Side-chain preferences of a nanobody against a Mycoplasmopsis pulmonis surface protein

The surface covered by the binder consists of several strands, the loops beside them and a short stretch of helix. It belongs to the target, a lipoprotein 17-related variable surface protein from Mycoplasmopsis pulmonis, of which the sequence here may be one domain. The binder is a nanobody of 113 residues, numbered sequentially rather than by an antibody scheme. All structures and binding outcomes are computed, and none has been tested by experiment.

Target sequence: MSSNNEQGKVKTFLDKIVLVQLKEASKEKVRLPSKAQAIESADVTLLGENNAELMVPNGITLTIEHIRDANEKAADDAQGSLKVKVKLVKENDSQEKVVTLLGLKKTSTE

Starting nanobody: DVQLVESGGGLVQPGGSLRLSCAASESIAGINEMAWYRQGPGEQRELVAVINSGGKTWYADSVKGRFTISRDNAKNMVYLLMSNLRPEDTAVYYCNRLHGGPWGQGTQVTVSS

The predicted pose of the binder on its target:
């Protein structure tokens, strides 16, 4: 039975995500955003309202995609931030949005 | 190319409150994540609070429960309400977009011991 509740669950979870942060366990990937490589879903913590650490619901697959469009200006080395696409998939429902990844290396105070 | 001007800092006793303001030169309605940062003496600038276009917020652990970020898109303002201030909150506070913005001069907050 396909229902709006199922499609709404993926969208509802996606809407909770405020930003993503590189895990301490993945600190070997800490580089300037312009040099960032191979950041995957296992490398990040999803953060929601009021610092809630969000756990991906059972049955939903999380993918982190790097943005390659130069016009998007995805990397900011001064702020240590990288725009990434968070994609959530469950069965026939796929939702995505762009959020900021934190925890990368940054240049000193400008 | 938005310019951001911080204000509202000052000297306050521990336990006191301040409200910082950030005036933007252009509309912030199209900017998703707005943020406050701070830089203490001899320290790197650190992220304090984030508010996205949907009004969802994130706070650093050191300020959670004491600070509140808000935004008023109609007035092109971002605010940081700081309550129960501690000496370790002493810093220059900066407003910025979370990604891709230039830094202003900041506003000094000093919490006397």
């Amino acid at each position: 039975m396909s229902s709006n509740n199922e499609q709404g669950k993926v969208k509802t979870f996606l809407d909770k995500i405020v930003l993503v942060q590189l895990k301490e366990a993945s600190k070997e990937k800490v580089r300037l955003p312009s040099k960032a490589q191979a950041i995957e879903s296992a490398d990040v913590t999803l953060l929601g309202e009021n610092n809630a650490e969000l756990m991906v619901p059972n049955g939903i697959t999380l993918t982190i995609e790097h943005i390659r469009d130069a016009n998007e200006k995805a990397a900011d080395d001064a702020q240590g931030s990288l725009k990434v696409k968070v994609k959530l998939v469950k069965e026939n429902d796929s939702q995505e949005k762009v959020v900021t990844l934190l925890g990368l290396k940054k240049t000193s105070t400008e | 190319d938005v310019q951001l001007v911080e204000s509202g800092g000052g000297l306050v006793q521990p336990g006191g409150s301040l409200r910082l303001s950030c005036a933007a030169s252009e509309s912030i309605a199209g900017i998703n994540e707005m943020a406050w940062y701070r830089q203490g003496p001899g320290e790197q600038r650190e992220l304090v609070a984030v508010i996205n276009s949907g009004g969802k917020t994130w706070y650093a652990d050191s300020v959670k429960g004491r600070f509140t970020i808000s935004r008023d898109n109609a007035k092109n303002m971002v605010y940081l309400l700081m309550s129960n201030l501690r000496p370790e909150d002493t810093a220059v506070y900066y407003c910025n977009r979370l990604h891709g913005g230039p830094w202003g001069q900041g506003t000094q907050v000093t919490v006397s011991s």

The first variant carries N32L in the binder's CDR1, where the asparagine only grazes target V98. Predicted affinity is essentially unchanged, and the substitution is not kept. Leucine lies against target V98 and V99, a reasonable hydrophobic match, but binder K56 loses contact with target E49, which may offset any gain.

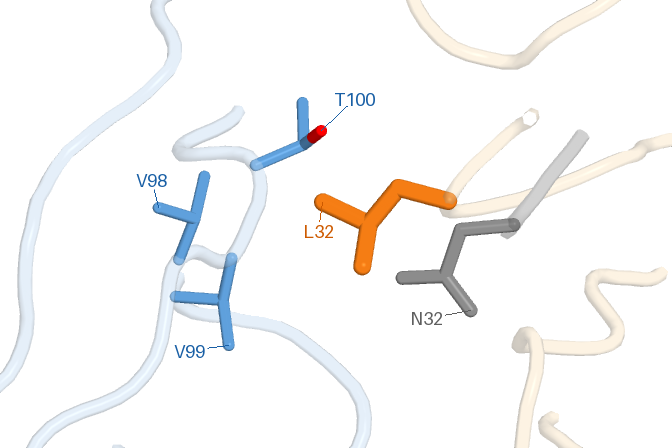
N32L beside target V98, V99 and T100, with the old side chain in gray, the new one in orange and target residues in blue. Here and below, any dashes link polar atoms that lie close in one sampled model; the discussion ignores those that don't recur across predictions.

R97I and G100N are made together in CDR3. Both original residues hydrogen-bond through their backbones to target Q79, and the glycine also to target D76. The pair makes no appreciable difference to predicted binding and is set aside. Isoleucine finds no stable partner, asparagine only brushes D76, and neighbouring CDR3 bonds are lost. New framework contacts, from binder Y37 to target Q79 and binder Q44 to target T107, may compensate.

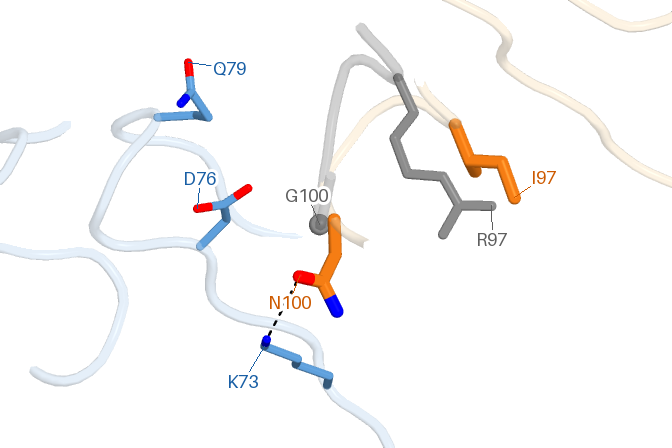
R97I and G100N with target K73, D76 and Q79.

In CDR2, Y59L replaces a tyrosine whose backbone hydrogen-bonds to target N51. Predicted affinity stays level, so tyrosine is retained. Leucine makes the same backbone bond, which suggests that the ring matters little, although some surrounding hydrogen bonds change.

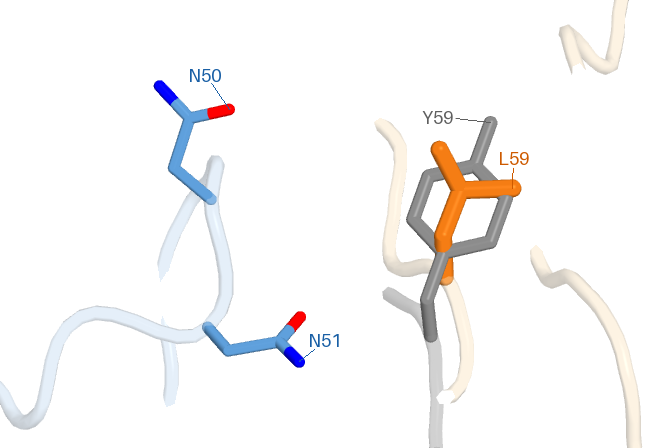
Y59L with target N50 and N51.

W58S alters the adjacent CDR2 tryptophan, which rests on target L19, L47 and N51. Predicted affinity is far lower, and the variant is rejected. No reliable binding arrangement emerges. A small, polar serine presumably cannot cover the leucines as the broad indole ring does.

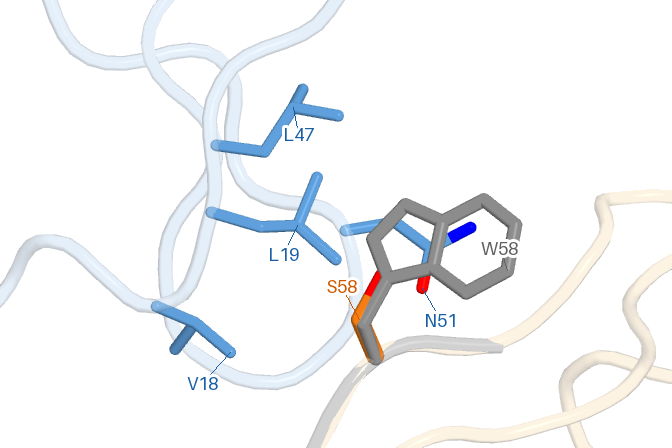
W58S laid onto the earlier design's pose, with target V18, L19, L47 and N51.

Another variant combines G55S in CDR2 with N96R in CDR3, where the original residues lightly touch target E49 and Q79, respectively. Binding is predicted to remain much the same, and neither is adopted. Serine stays peripheral, while arginine forms a salt bridge with target D76 and lies against Q79. Hydrogen bonds from binder Y37, R45 and T57 disappear, perhaps cancelling the benefit of the charge pair.

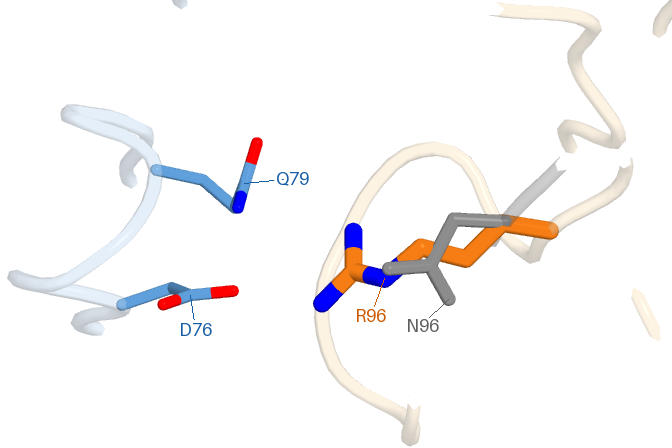
N96R with target D76 and Q79.

V50Q changes a CDR2 valine that sits against target L19. This is predicted to impair binding severely, so valine stays. The variant cannot be placed on the target with confidence, probably because a longer, polar side chain fits poorly against the leucine.

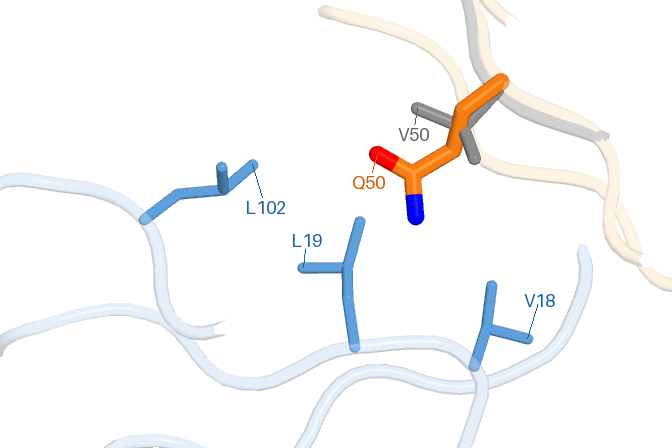
V50Q laid onto the earlier design's pose, with target V18, L19 and L102.

L98G removes a CDR3 side chain that contacts target T100 and L102, at a residue whose backbone bonds to target Q79. Predicted affinity is lower, and the substitution is dropped. Glycine scarcely reaches T100, and the bonds to Q79 from this residue and from binder R97 and Y37 are gone. Lost hydrophobic bulk and a looser loop are both plausible causes.

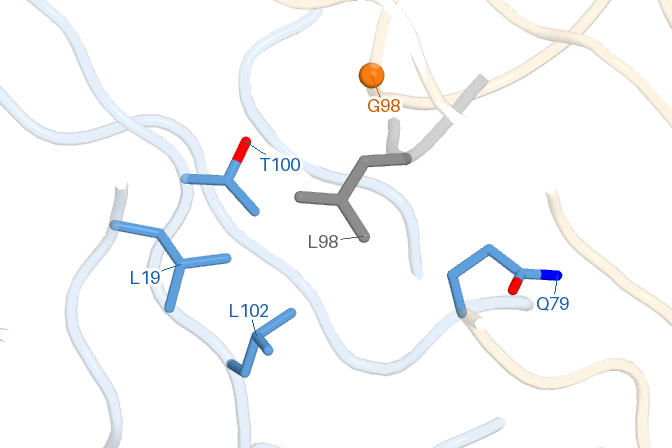
L98G with target L19, Q79, T100 and L102.

E33L replaces the CDR1 glutamate that hydrogen-bonds to both the backbone and the side chain of target T100. The predicted loss of affinity is large, and the variant is discarded. It yields no trustworthy model of the complex. Leucine has no polar side-chain atoms, so it would likely leave those groups on T100 without a partner.

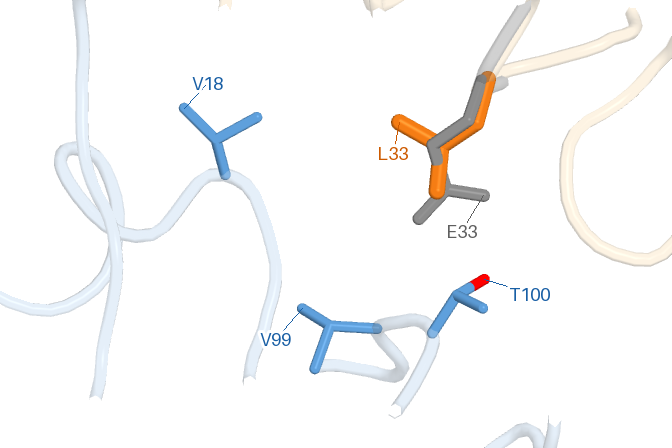
E33L laid onto the earlier design's pose, with target V18, V99 and T100.

T57R changes a CDR2 threonine that bonds to target E49 through its side chain and backbone, and pairs backbone to backbone with target N50. Predicted affinity is higher, and this variant becomes the best design so far. Arginine preserves the backbone bonds and forms a salt bridge with E49, while binder Q44 gains contact with target S108. Opposite charges meeting beside an intact backbone pairing probably explain the gain.

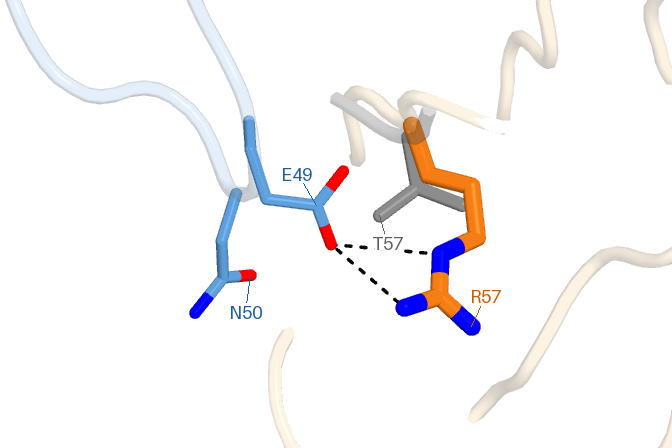
T57R with target E49 and N50.

On this new background, E33L is combined with G100T, altering the glutamate bonded to target T100 and the glycine whose backbone bonds to target D76 and Q79. The pair is predicted to impair binding greatly and is not kept. No dependable complex is modelled. E33L was similarly damaging alone, so little can be inferred about the threonine.

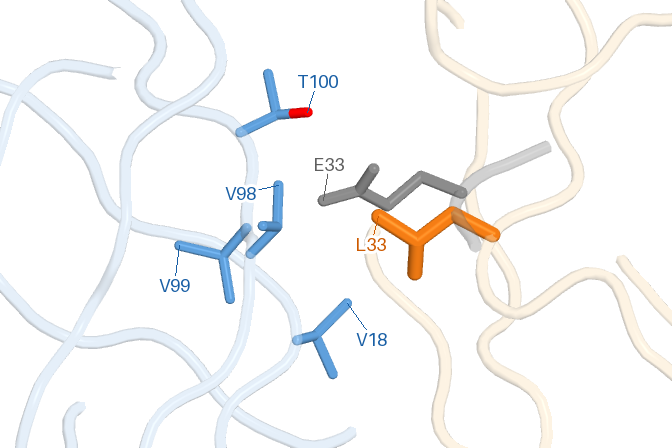
E33L with target V18, V98, V99 and T100.

E33N shortens and neutralises the same glutamate, and is made together with H99I in CDR3. The histidine bonds to the backbones of target K73 and A74 and to target S81, nestling among A74, A75, D76, L82 and K83. Predicted affinity falls sharply, and both substitutions are rejected. The binding arrangement is left uncertain. Asparagine may be too short to reach target T100, and isoleucine cannot make the ring's hydrogen bonds, but their effects cannot be separated.

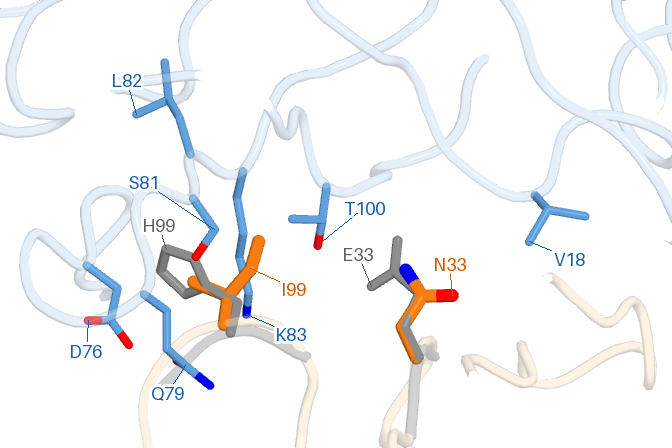
E33N and H99I laid onto the earlier design's pose, with target V18, D76, Q79, S81, L82, K83 and T100.

K56R and G100Y change the CDR2 lysine lying on target V18 and the CDR3 glycine bonded to target D76 and Q79. Together they are predicted to improve binding, and both join T57R in the best design so far. The new arginine keeps the V18 contact, extends to target K16 and hydrogen-bonds to the backbone of target D15. Tyrosine has no persistent target contact. The arginine's greater reach is the more visible explanation, but neither substitution is tested alone.

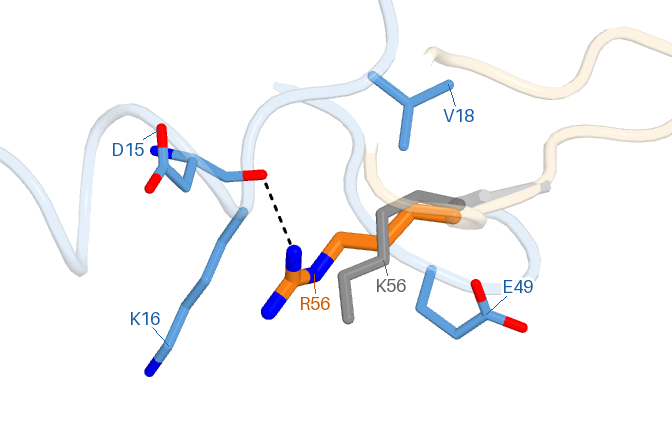
K56R with target D15, K16, V18 and E49.

N96Q and H99L are paired in CDR3. The asparagine has no lasting target contact in this design, whereas the histidine occupies the pocket formed by target K73 to D76 and S81 to K83. Predicted affinity holds steady, and the pair is not carried forward. Glutamine also stays clear of the target. Leucine gives up the histidine's hydrogen bonds but fits against target D76, S81, L82, K83 and T100, suggesting that close packing can stand in for them.

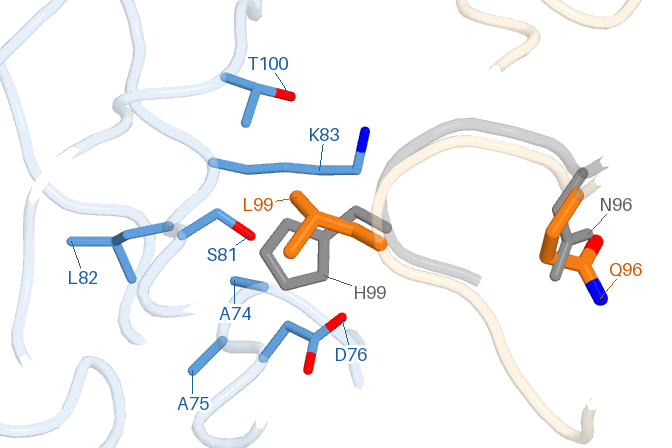
N96Q and H99L with target A74, A75, D76, S81, L82, K83 and T100.

E33F puts an aromatic ring in place of the glutamate bonded to target T100. The variant has much lower predicted affinity and is rejected. Its position on the target is unresolved. Phenylalanine cannot replace the hydrogen bonds, and its bulk may also crowd the strand.

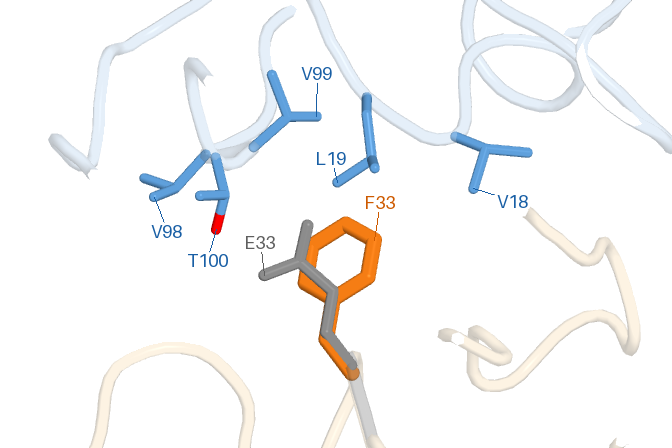
E33F laid onto the earlier design's pose, with target V18, L19, V98, V99 and T100.

E33H offers target T100 a polar ring in place of the same glutamate. This is predicted to impair binding markedly, and glutamate is retained. Again no credible complex is found. Polarity alone seems insufficient, and the site probably needs the reach, geometry or charge of the glutamate carboxylate.

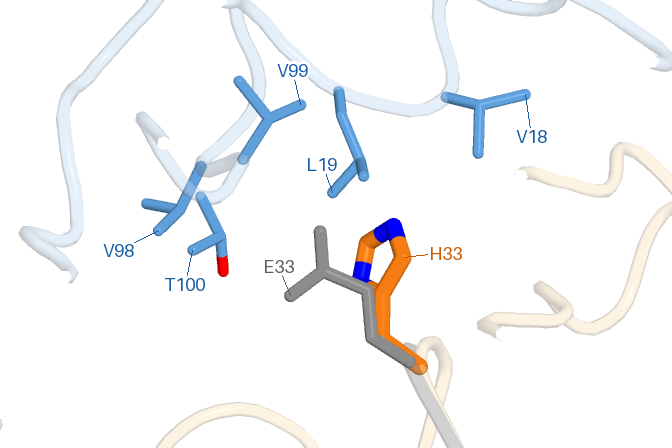
E33H laid onto the earlier design's pose, with target V18, L19, V98, V99 and T100.

R57P replaces the CDR2 arginine that makes a salt bridge and a backbone bond with target E49 and pairs with the backbone of target N50. Predicted affinity is lower, so arginine remains. Proline keeps the N50 pairing but merely rests against E49, having neither a charge nor a backbone NH. Binder R56 takes over the salt bridge, so the missing backbone bond may be an important part of the cost.

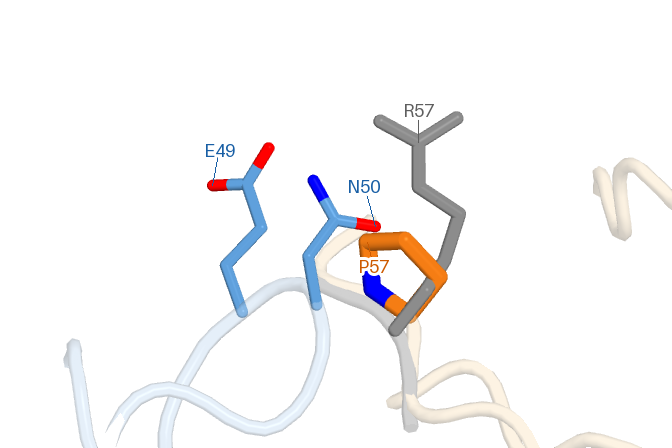
R57P with target E49 and N50.

H99W enlarges the CDR3 ring that sits in the pocket and bonds to the backbones of target K73 and A74. It is predicted to impair binding and is not adopted. Tryptophan contacts the same pocket walls but trades those bonds for one to target T100, while binder E33 loses its bond to the T100 backbone. The larger ring may be intruding on the glutamate's site.

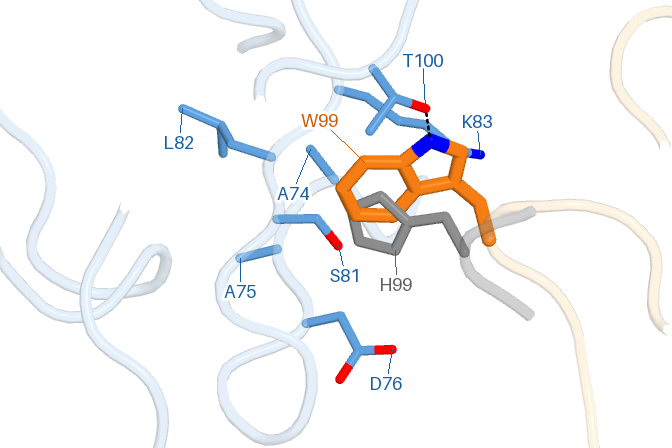
H99W with target A74, A75, D76, S81, L82, K83 and T100.

L98I changes the branching of a CDR3 leucine that now contacts only target T100. Predicted affinity rises, and the substitution is kept. Isoleucine lies against both T100 and target K83, and its backbone hydrogen-bonds to K83. Binder E33 also gains contact with target V99. Branching nearer the backbone may seat the loop better while preserving the bulk that glycine lacked.

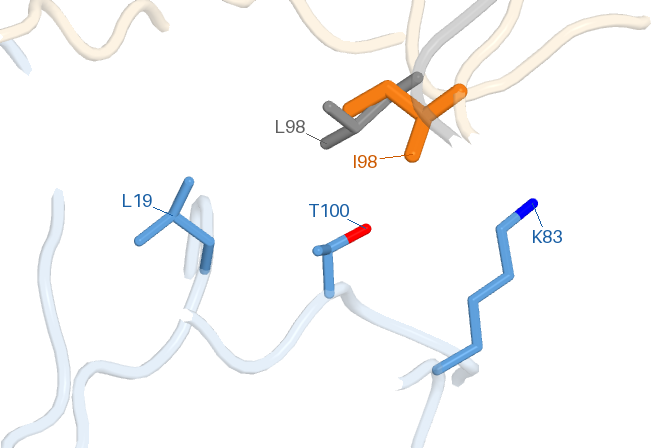
L98I with target L19, K83 and T100.

The best design overall carries K56R, T57R, L98I and G100Y. Its predicted affinity is far higher than that of the starting nanobody, and its interface is modelled with confidence.

Final nanobody: DVQLVESGGGLVQPGGSLRLSCAASESIAGINEMAWYRQGPGEQRELVAVINSGGRRWYADSVKGRFTISRDNAKNMVYLLMSNLRPEDTAVYYCNRIHYGPWGQGTQVTVSS

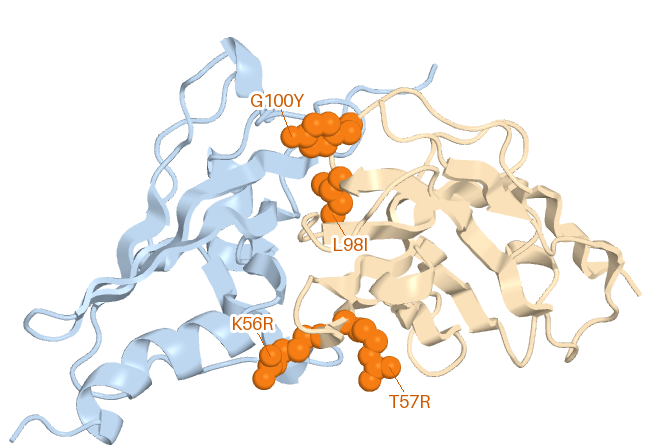
The final complex, with the target in pale blue, the binder in pale orange and side chains that differ from the start as orange spheres.

Against this target, the predictions favor a binder anchored by E33, V50 and W58. Position 33 calls for glutamate to hydrogen-bond with target T100, while a compact hydrophobic residue at 50 and a large aromatic one at 58 cover target L19. Arginine at binder position 57 suits target E49, and arginine at 56, assessed only alongside G100Y, reaches toward target D15. In CDR3, the models prefer isoleucine at 98 against target K83 and T100, and a medium-sized residue at 99, either histidine or, in one paired variant, leucine. Binder positions 32, 59, 96, 97 and 100 appear more tolerant. The predictions argue against replacing E33, putting polar residues such as glutamine at 50 or serine at 58, and using proline at 57, glycine at 98 or tryptophan at 99.